Substitutions in a nanobody against a bacterial DUF2442 domain-containing protein

Target, DUF2442 domain-containing protein: MNPRVITVEATNNHFLKLSFDNDEIKLFDASPFLDKGIFKELQDYNYFKQVSVAFGSVEWPNEQDFSYDTLYLLSKTLA

Starting nanobody: EVQLVESGGGLVKPGGSLRLSCAASGFISSILATAWFRQAPGKEREFVSAILWNGTLFYADSVKGRFTISRDNAKNSLYLQMNSLRAEDTAVYYCAAITSDGYRGDFRYWGQGTLVTVSS

Backbone model:
């Protein structure tokens, strides 16, 4: 079972800086997801930065989210 | 809705190679990412590799340098080239996809799996 997100910060260029409950800090590049479907709304950076932690994952005000598995597996460790 | 079908599993000796395929059909234009997972008997399913629609690649540390993920957009197929196989690579391998047809970025669609056995 993958770690859960405990903090999120939107950073420049549609990246999320995530901390996880196993003490890892990872950087998730959301930009590849933003060209299709309901995720297009996230292209507006003022909306994108309204992301918040919700139940071990993240969500936006209009209920877009990524699963904690997606966030953990498709992130890179921050060096 | 997306359908995924894996193929290419089989019996191979340690140090050998095998290439897995995953054919995608249905609403494939909605695909944002495709990935390989595997599950050995009595263990949790584990991530192997992913390719995002823009070409970005991810590998689990346990397979990095030995496995290569790729795709063929003309055939709507995902591949996993597995080299230098070890006994611990024995598992059922699953193809999975994240799609844009909902509000959630999750691995929603899964194939039935293909068995890879690495044994002397």
């Amino acid at each position: 079972m993958n770690p859960r997100v405990i903090t999120v910060e939107a950073t420049n260029n549609h990246f999320l800086k995530l901390s996880f409950d196993n003490d890892e800090i990872k950087l998730f590049d959301a930009s590849p997801f933003l060209d299709k479907g309901i995720f297009k709304e996230l292209q507006d950076y003022n909306y994108f930065k309204q992301v918040s932690v919700a139940f071990g994952s993240v969500e936006w005000p209009n209920e877009q989210d990524f699963s904690y598995d997606t966030l953990y597996l498709l992130s890179k460790t921050l060096a | 809705e997306v359908q995924l079908v894996e193929s290419g599993g089989g019996l191979v000796k340690p140090g050998g190679s095998l290439r897995l395929s995953c054919a995608a059909s249905g609403f494939i234009s909605s695909i944002l990412a495709t990935a390989w997972f595997r599950q050995a008997p009595g263990k949790e399913r584990e991530f192997v590799s992913a390719i995002l629609w823009n070409g970005t690649l991810f590998y689990a540390d346990s397979v990095k340098g030995r496995f290569t993920i790729s795709r063929d957009n003309a055939k709507n197929s995902l591949y996993l080239q597995m080299n230098s196989l070890r006994a611990e690579d024995t598992a059922v391998y699953y193809c999975a996809a994240i799609t844009s047809d909902g509000y959630r970025g999750d691995f929603r669609y899964w194939g039935q799996g293909t068995l890879v056995t690495v044994s002397s």

All structures and outcomes here come from computation, and none from experiment.

Q: The binder's Phe107 (numbered sequentially along the chain) sits in CDR3 and only grazes target Thr70, Leu73 and Leu74. What does F107N do to predicted affinity?

A: It reduces it sharply. The variant cannot be placed reliably on the target. Such light contacts hardly explain the loss, so the ring may instead support the loop's shape.

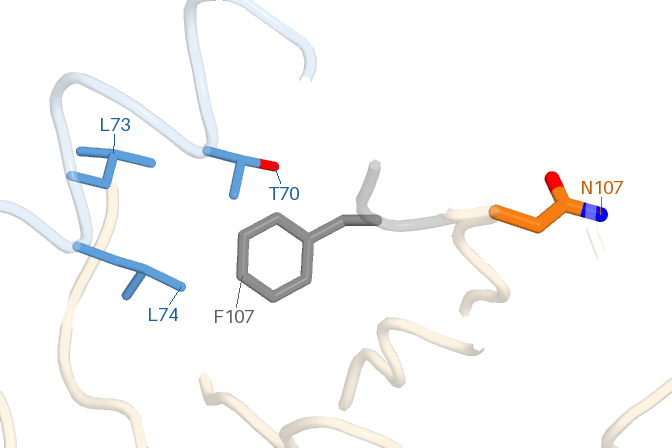
F107N overlaid on the earlier pose, with the old side chain gray, the new one orange, and target Thr70, Leu73 and Leu74 blue. The close-ups each come from a single predicted structure, whose polar contacts are dashed; the text goes by what most predictions agree on, which may be fewer bonds.

Q: Arg104 in CDR3 lies against target Asp65 and Ser67, forming a salt bridge with the aspartate. Does R104S sacrifice binding strength?

A: No, predicted strength improves, and R104S enters the working design. Serine hydrogen-bonds to Asp65, perhaps satisfying it without the cost of immobilizing a long side chain.

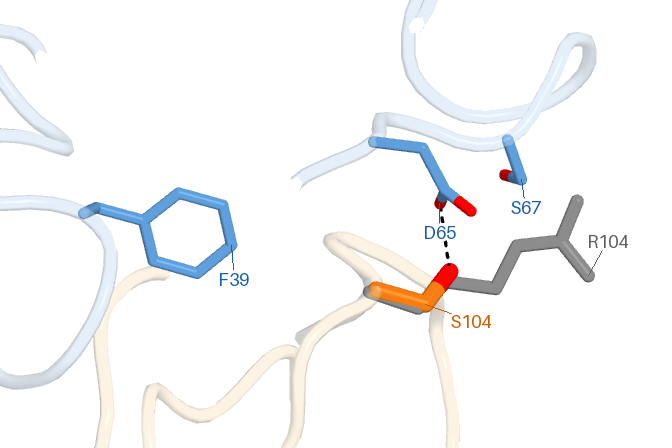
R104S with target Phe39, Asp65 and Ser67.

Q: Binder Phe107 now brushes target Thr70 and Leu74. Does the F107V variant hold on as well as the working design?

A: No, it is predicted to hold on far less well. Again no dependable binding arrangement emerges, suggesting that hydrophobicity alone cannot replace the ring.

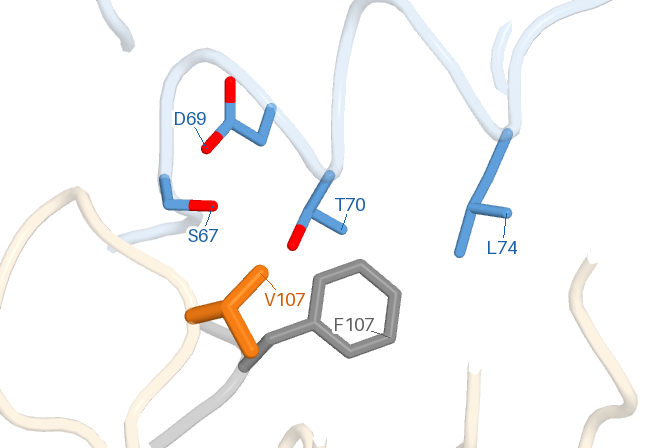
F107V with target Ser67, Asp69, Thr70 and Leu74.

Q: The backbone of CDR3's Gly105 hydrogen-bonds to target Thr70 and to the target backbone at Asp65 and Ser67. Would G105H bind better or worse?

A: Neither; predicted binding is about the same, so glycine stays. Histidine keeps those bonds, reaches target Phe33, Phe39 and Phe66, and hydrogen-bonds to Phe33's backbone. However, CDR1 loses contacts with target Lys36 and Phe39, which may cancel the gain.

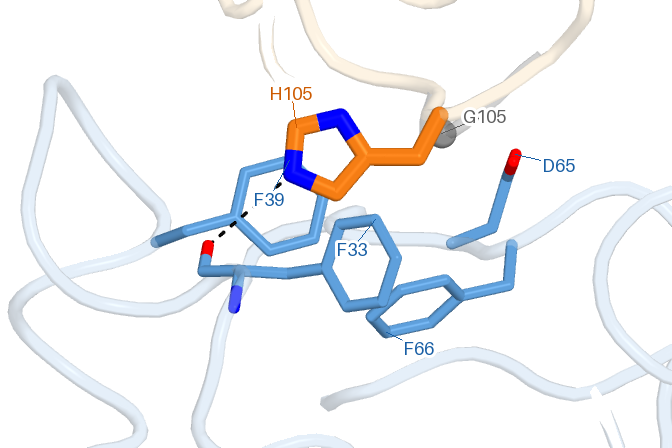
G105H with target Phe33, Phe39, Asp65 and Phe66.

Q: Trp53 in CDR2 rests on target Lys36. Is the W53Q variant a weaker or stronger partner?

A: Stronger, by prediction, and W53Q is carried forward. Glutamine touches target Pro32 and hydrogen-bonds to its backbone and to target Asp35. A smaller side chain may suit this polar spot better than the bulky ring.

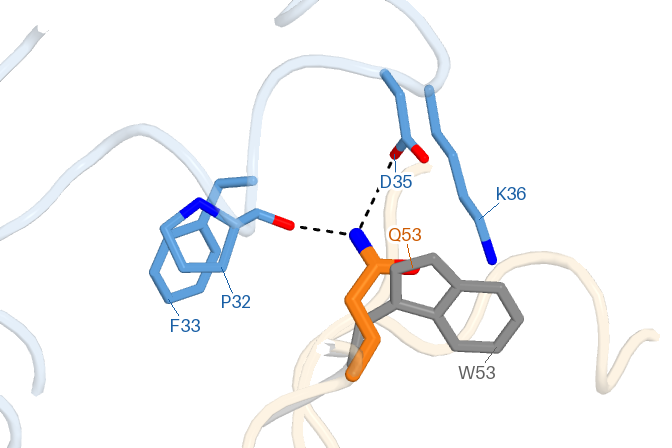
W53Q with target Pro32, Phe33, Asp35 and Lys36.

Q: Ser29 in CDR1 hydrogen-bonds through its backbone to target Lys36. What does S29Y do to affinity?

A: It lowers predicted affinity. Tyrosine finds no lasting contact. Although binder Leu57 gains a backbone hydrogen bond to target Lys76, binder Ile31 loses its own to Lys36, and binder Leu32 leaves target Phe39. The ring probably disturbs how CDR1 sits.

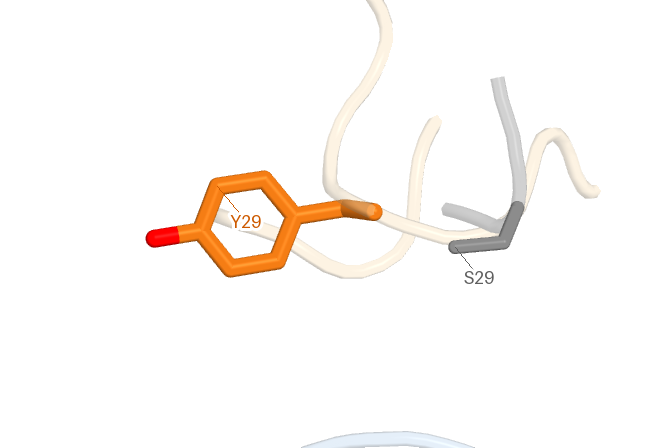
S29Y, with the old binder overlaid on the new pose and no target residue near enough to draw.

Q: Binder Gly105 still holds target Asp65, Ser67 and Thr70 through backbone alone. Does G105A cost binding strength?

A: No, computed strength improves, and G105A joins the working design. Alanine keeps the hydrogen bonds and nestles against target Phe39 and Phe66, apparently filling a small hydrophobic space. Binder Ser100, Tyr103 and Asp106 gain contacts with target Phe39, Glu63 and Ser67 respectively, while binder Gln53 loses its bond to target Pro32. Unlike histidine, alanine leaves the CDR1 contacts intact.

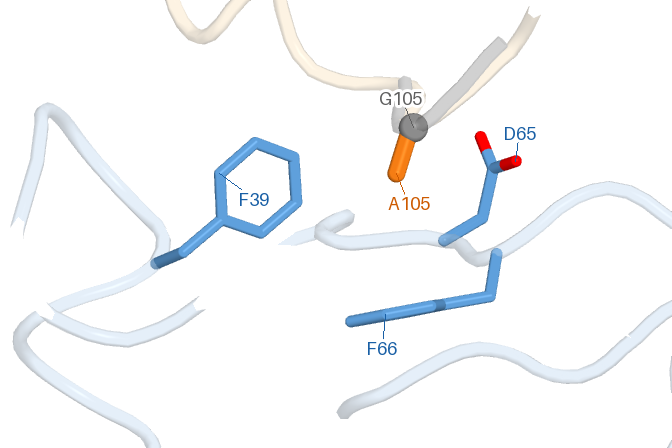
G105A with target Phe39, Asp65 and Phe66.

Q: Thr99 in CDR3 only just reaches target Phe39. Does the T99Y variant hold on as well as before?

A: No, its modelled hold is much weaker. Tyrosine makes no persistent contact, binder Leu32 and Ser100 both lose Phe39, and binder Ile31 loses its bond to target Lys36. The added bulk may displace the neighbouring loops.

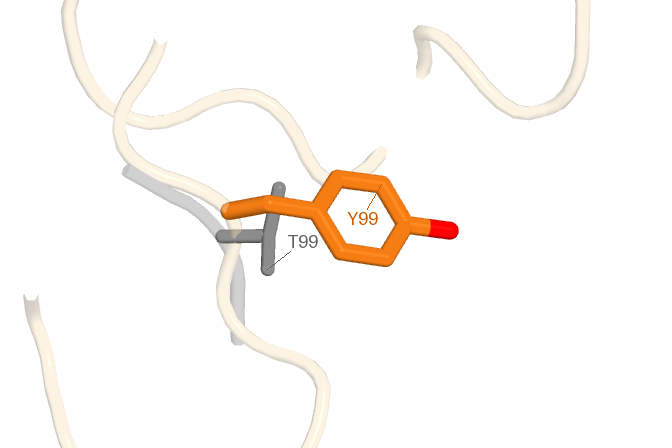
T99Y, with no target residue near enough to draw.

Q: Binder Gln53 now only skims target Pro32 and Lys36. If we ordered Q53V, should we expect better or worse binding?

A: Neither; expected binding is about the same, and glutamine stays. Valine skims the same residues, though binder Ile31 loses its bond to Lys36. The gain at the W53Q step may therefore owe more to removing tryptophan than to glutamine's hydrogen bonds.

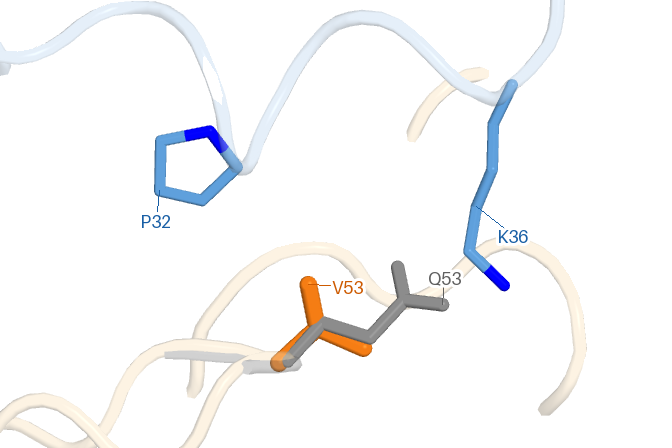
Q53V with target Pro32 and Lys36.

Q: Ile98 in CDR3 presses against target Phe33 and Thr70. Does I98N make a weaker or stronger partner?

A: Weaker, the prediction says. Asparagine hydrogen-bonds to Thr70 but gives up the packing, and CDR1 loses contacts with target Lys36 and Phe39. A polar bond seems a poor trade for hydrophobic contact beside an aromatic ring.

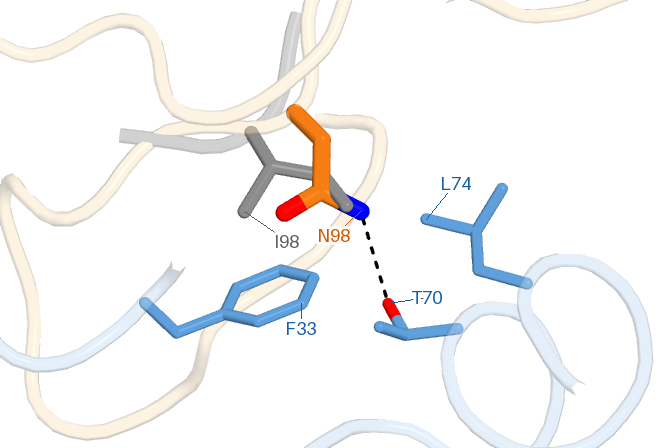
I98N with target Phe33, Thr70 and Leu74.

Q: Asp106 in CDR3 touches and hydrogen-bonds to target Ser67, close to the like charge of target Asp69. What does D106S do to affinity?

A: It leaves predicted affinity about the same, so aspartate stays. Serine lightly touches target Ser67 and Thr70, while binder Leu52 and Phe107 lose their packing against target Leu74. Relief from repulsion may balance the lost contacts.

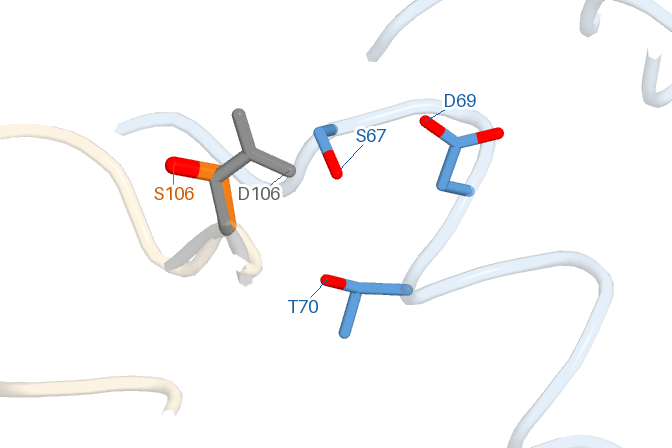
D106S with target Ser67, Asp69 and Thr70.

Q: Ser100 in CDR3 sits against target Lys36 and Phe39. Does S100R sacrifice binding strength?

A: Yes, the predicted loss is large. Arginine still touches Lys36 but brings a positive charge beside it and loses Phe39. CDR1 also loses contacts with both. Repulsion and bulk could each contribute.

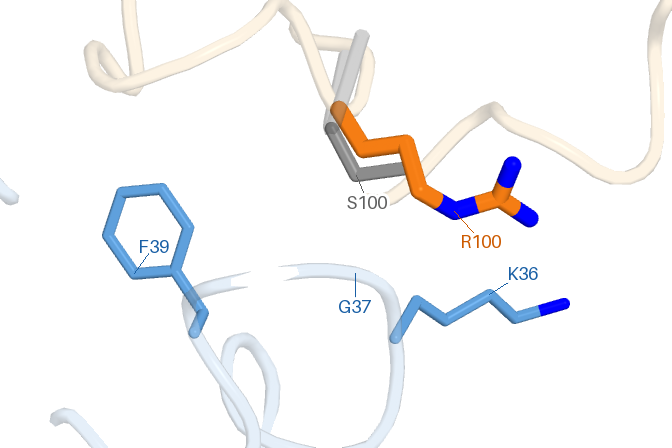
S100R with target Lys36, Gly37 and Phe39.

Q: Starting again from binder Ser100 against target Lys36 and Phe39, does the S100Q variant hold on as well?

A: No, it is predicted to hold on far less well. Glutamine contacts both, plus target Gly37, whose backbone it hydrogen-bonds, and binder Gln53 regains its bond to target Pro32. Yet binder Ile31 and Leu32 lose Lys36 and Phe39 respectively. Glutamine is neutral, so size looks like the shared problem.

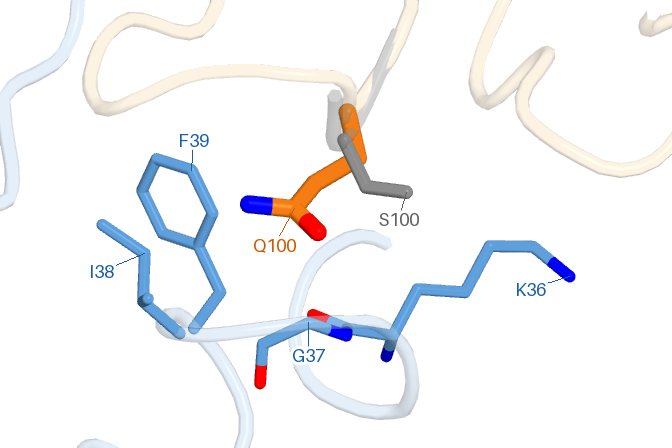
S100Q with target Lys36, Gly37, Ile38 and Phe39.

Q: Binder Ser104 hydrogen-bonds to target Asp65. Would S104G bind better or worse than the working design?

A: Worse; predicted binding drops. Glycine loses the bond and makes only glancing contact with target Phe39 and Asp65. It may also loosen the loop where it pairs with the target's backbone.

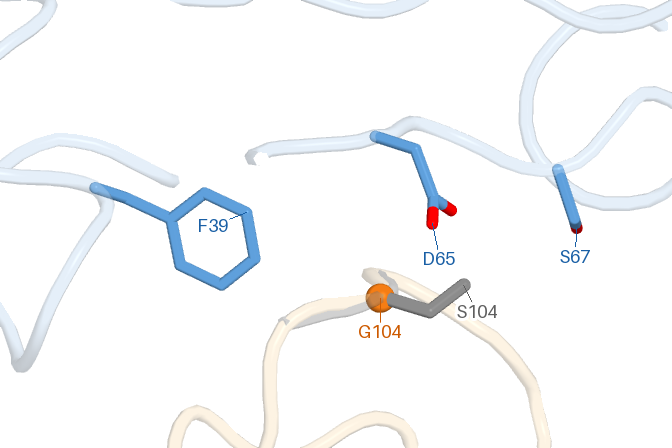
S104G with target Phe39, Asp65 and Ser67.

Q: Return to binder Ser100, resting on target Lys36 and Phe39. Is the S100W variant a weaker or stronger partner?

A: Much weaker, as modelled. Tryptophan covers target Lys36, Gly37 and Phe39, and binder Ile98 and Phe107 gain contacts along a target helix. But binder Ile31 and Leu32 lose the same contacts as with glutamine, and binder Phe58 leaves target Ser75. A large residue here probably shifts the binder out of its best fit.

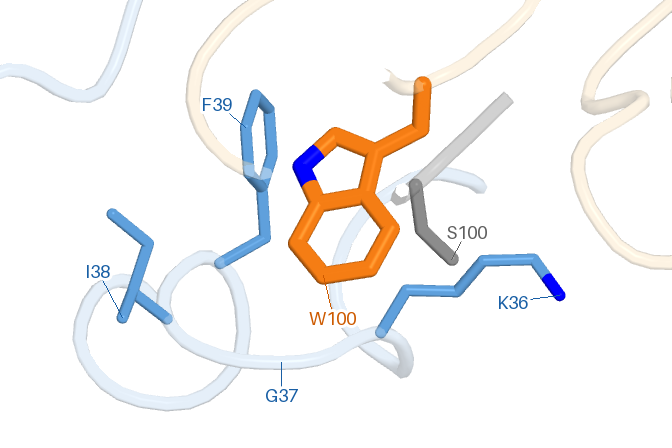
S100W with target Lys36, Gly37, Ile38 and Phe39.

Q: Binder Ile98 still lies against target Phe33 and Thr70. What does I98M do to affinity?

A: It greatly reduces predicted affinity. Methionine touches the same residues, and only binder Phe58's contact with target Ser75 disappears, so the contacts do not explain the size of the drop. Isoleucine's branched shape may matter as well as its hydrophobicity.

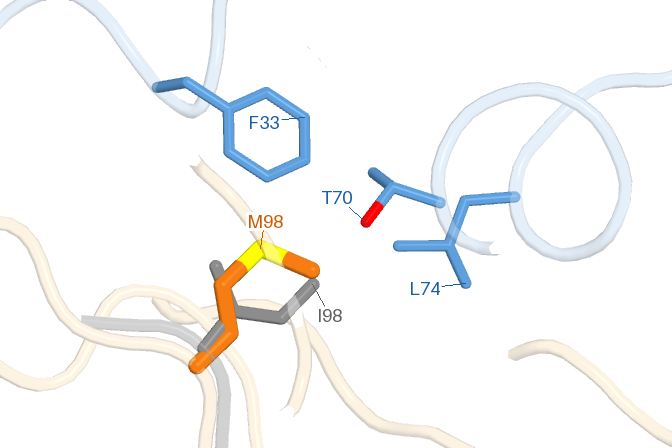
I98M with target Phe33, Thr70 and Leu74.

The best design overall is R104S+W53Q+G105A, which has a confidently modelled interface and is predicted to bind far better than the start: EVQLVESGGGLVKPGGSLRLSCAASGFISSILATAWFRQAPGKEREFVSAILQNGTLFYADSVKGRFTISRDNAKNSLYLQMNSLRAEDTAVYYCAAITSDGYSADFRYWGQGTLVTVSS

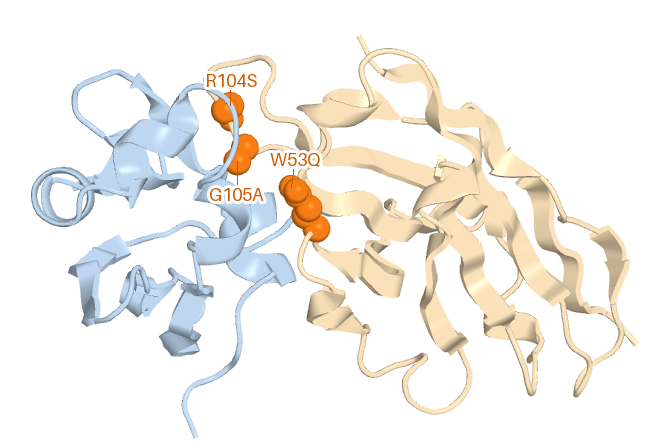
The final complex, with the target pale blue, the binder pale orange and the side chains of R104S+W53Q+G105A as orange spheres.

What does this target want from a binder? The predictions favor a CDR3 whose backbone, at Tyr103 and Ala105, pairs with the target's backbone around Asp65 and Ser67. On the binder, they favor serine at 104 to bond with target Asp65, alanine at 105 against target Phe39 and Phe66, and something smaller than tryptophan at 53. They also favor keeping branched Ile98, aromatic Phe107 and small residues at 29, 99 and 100, while 106 accepts aspartate or serine. Binder Phe37, Phe47, Leu52 and Phe58 form a hydrophobic cover over target Leu73 and Leu74, though no step tests them.

The predictions disfavor bulk that disturbs CDR1's hold on target Lys36 and Phe39, even when the larger side chain adds contacts of its own.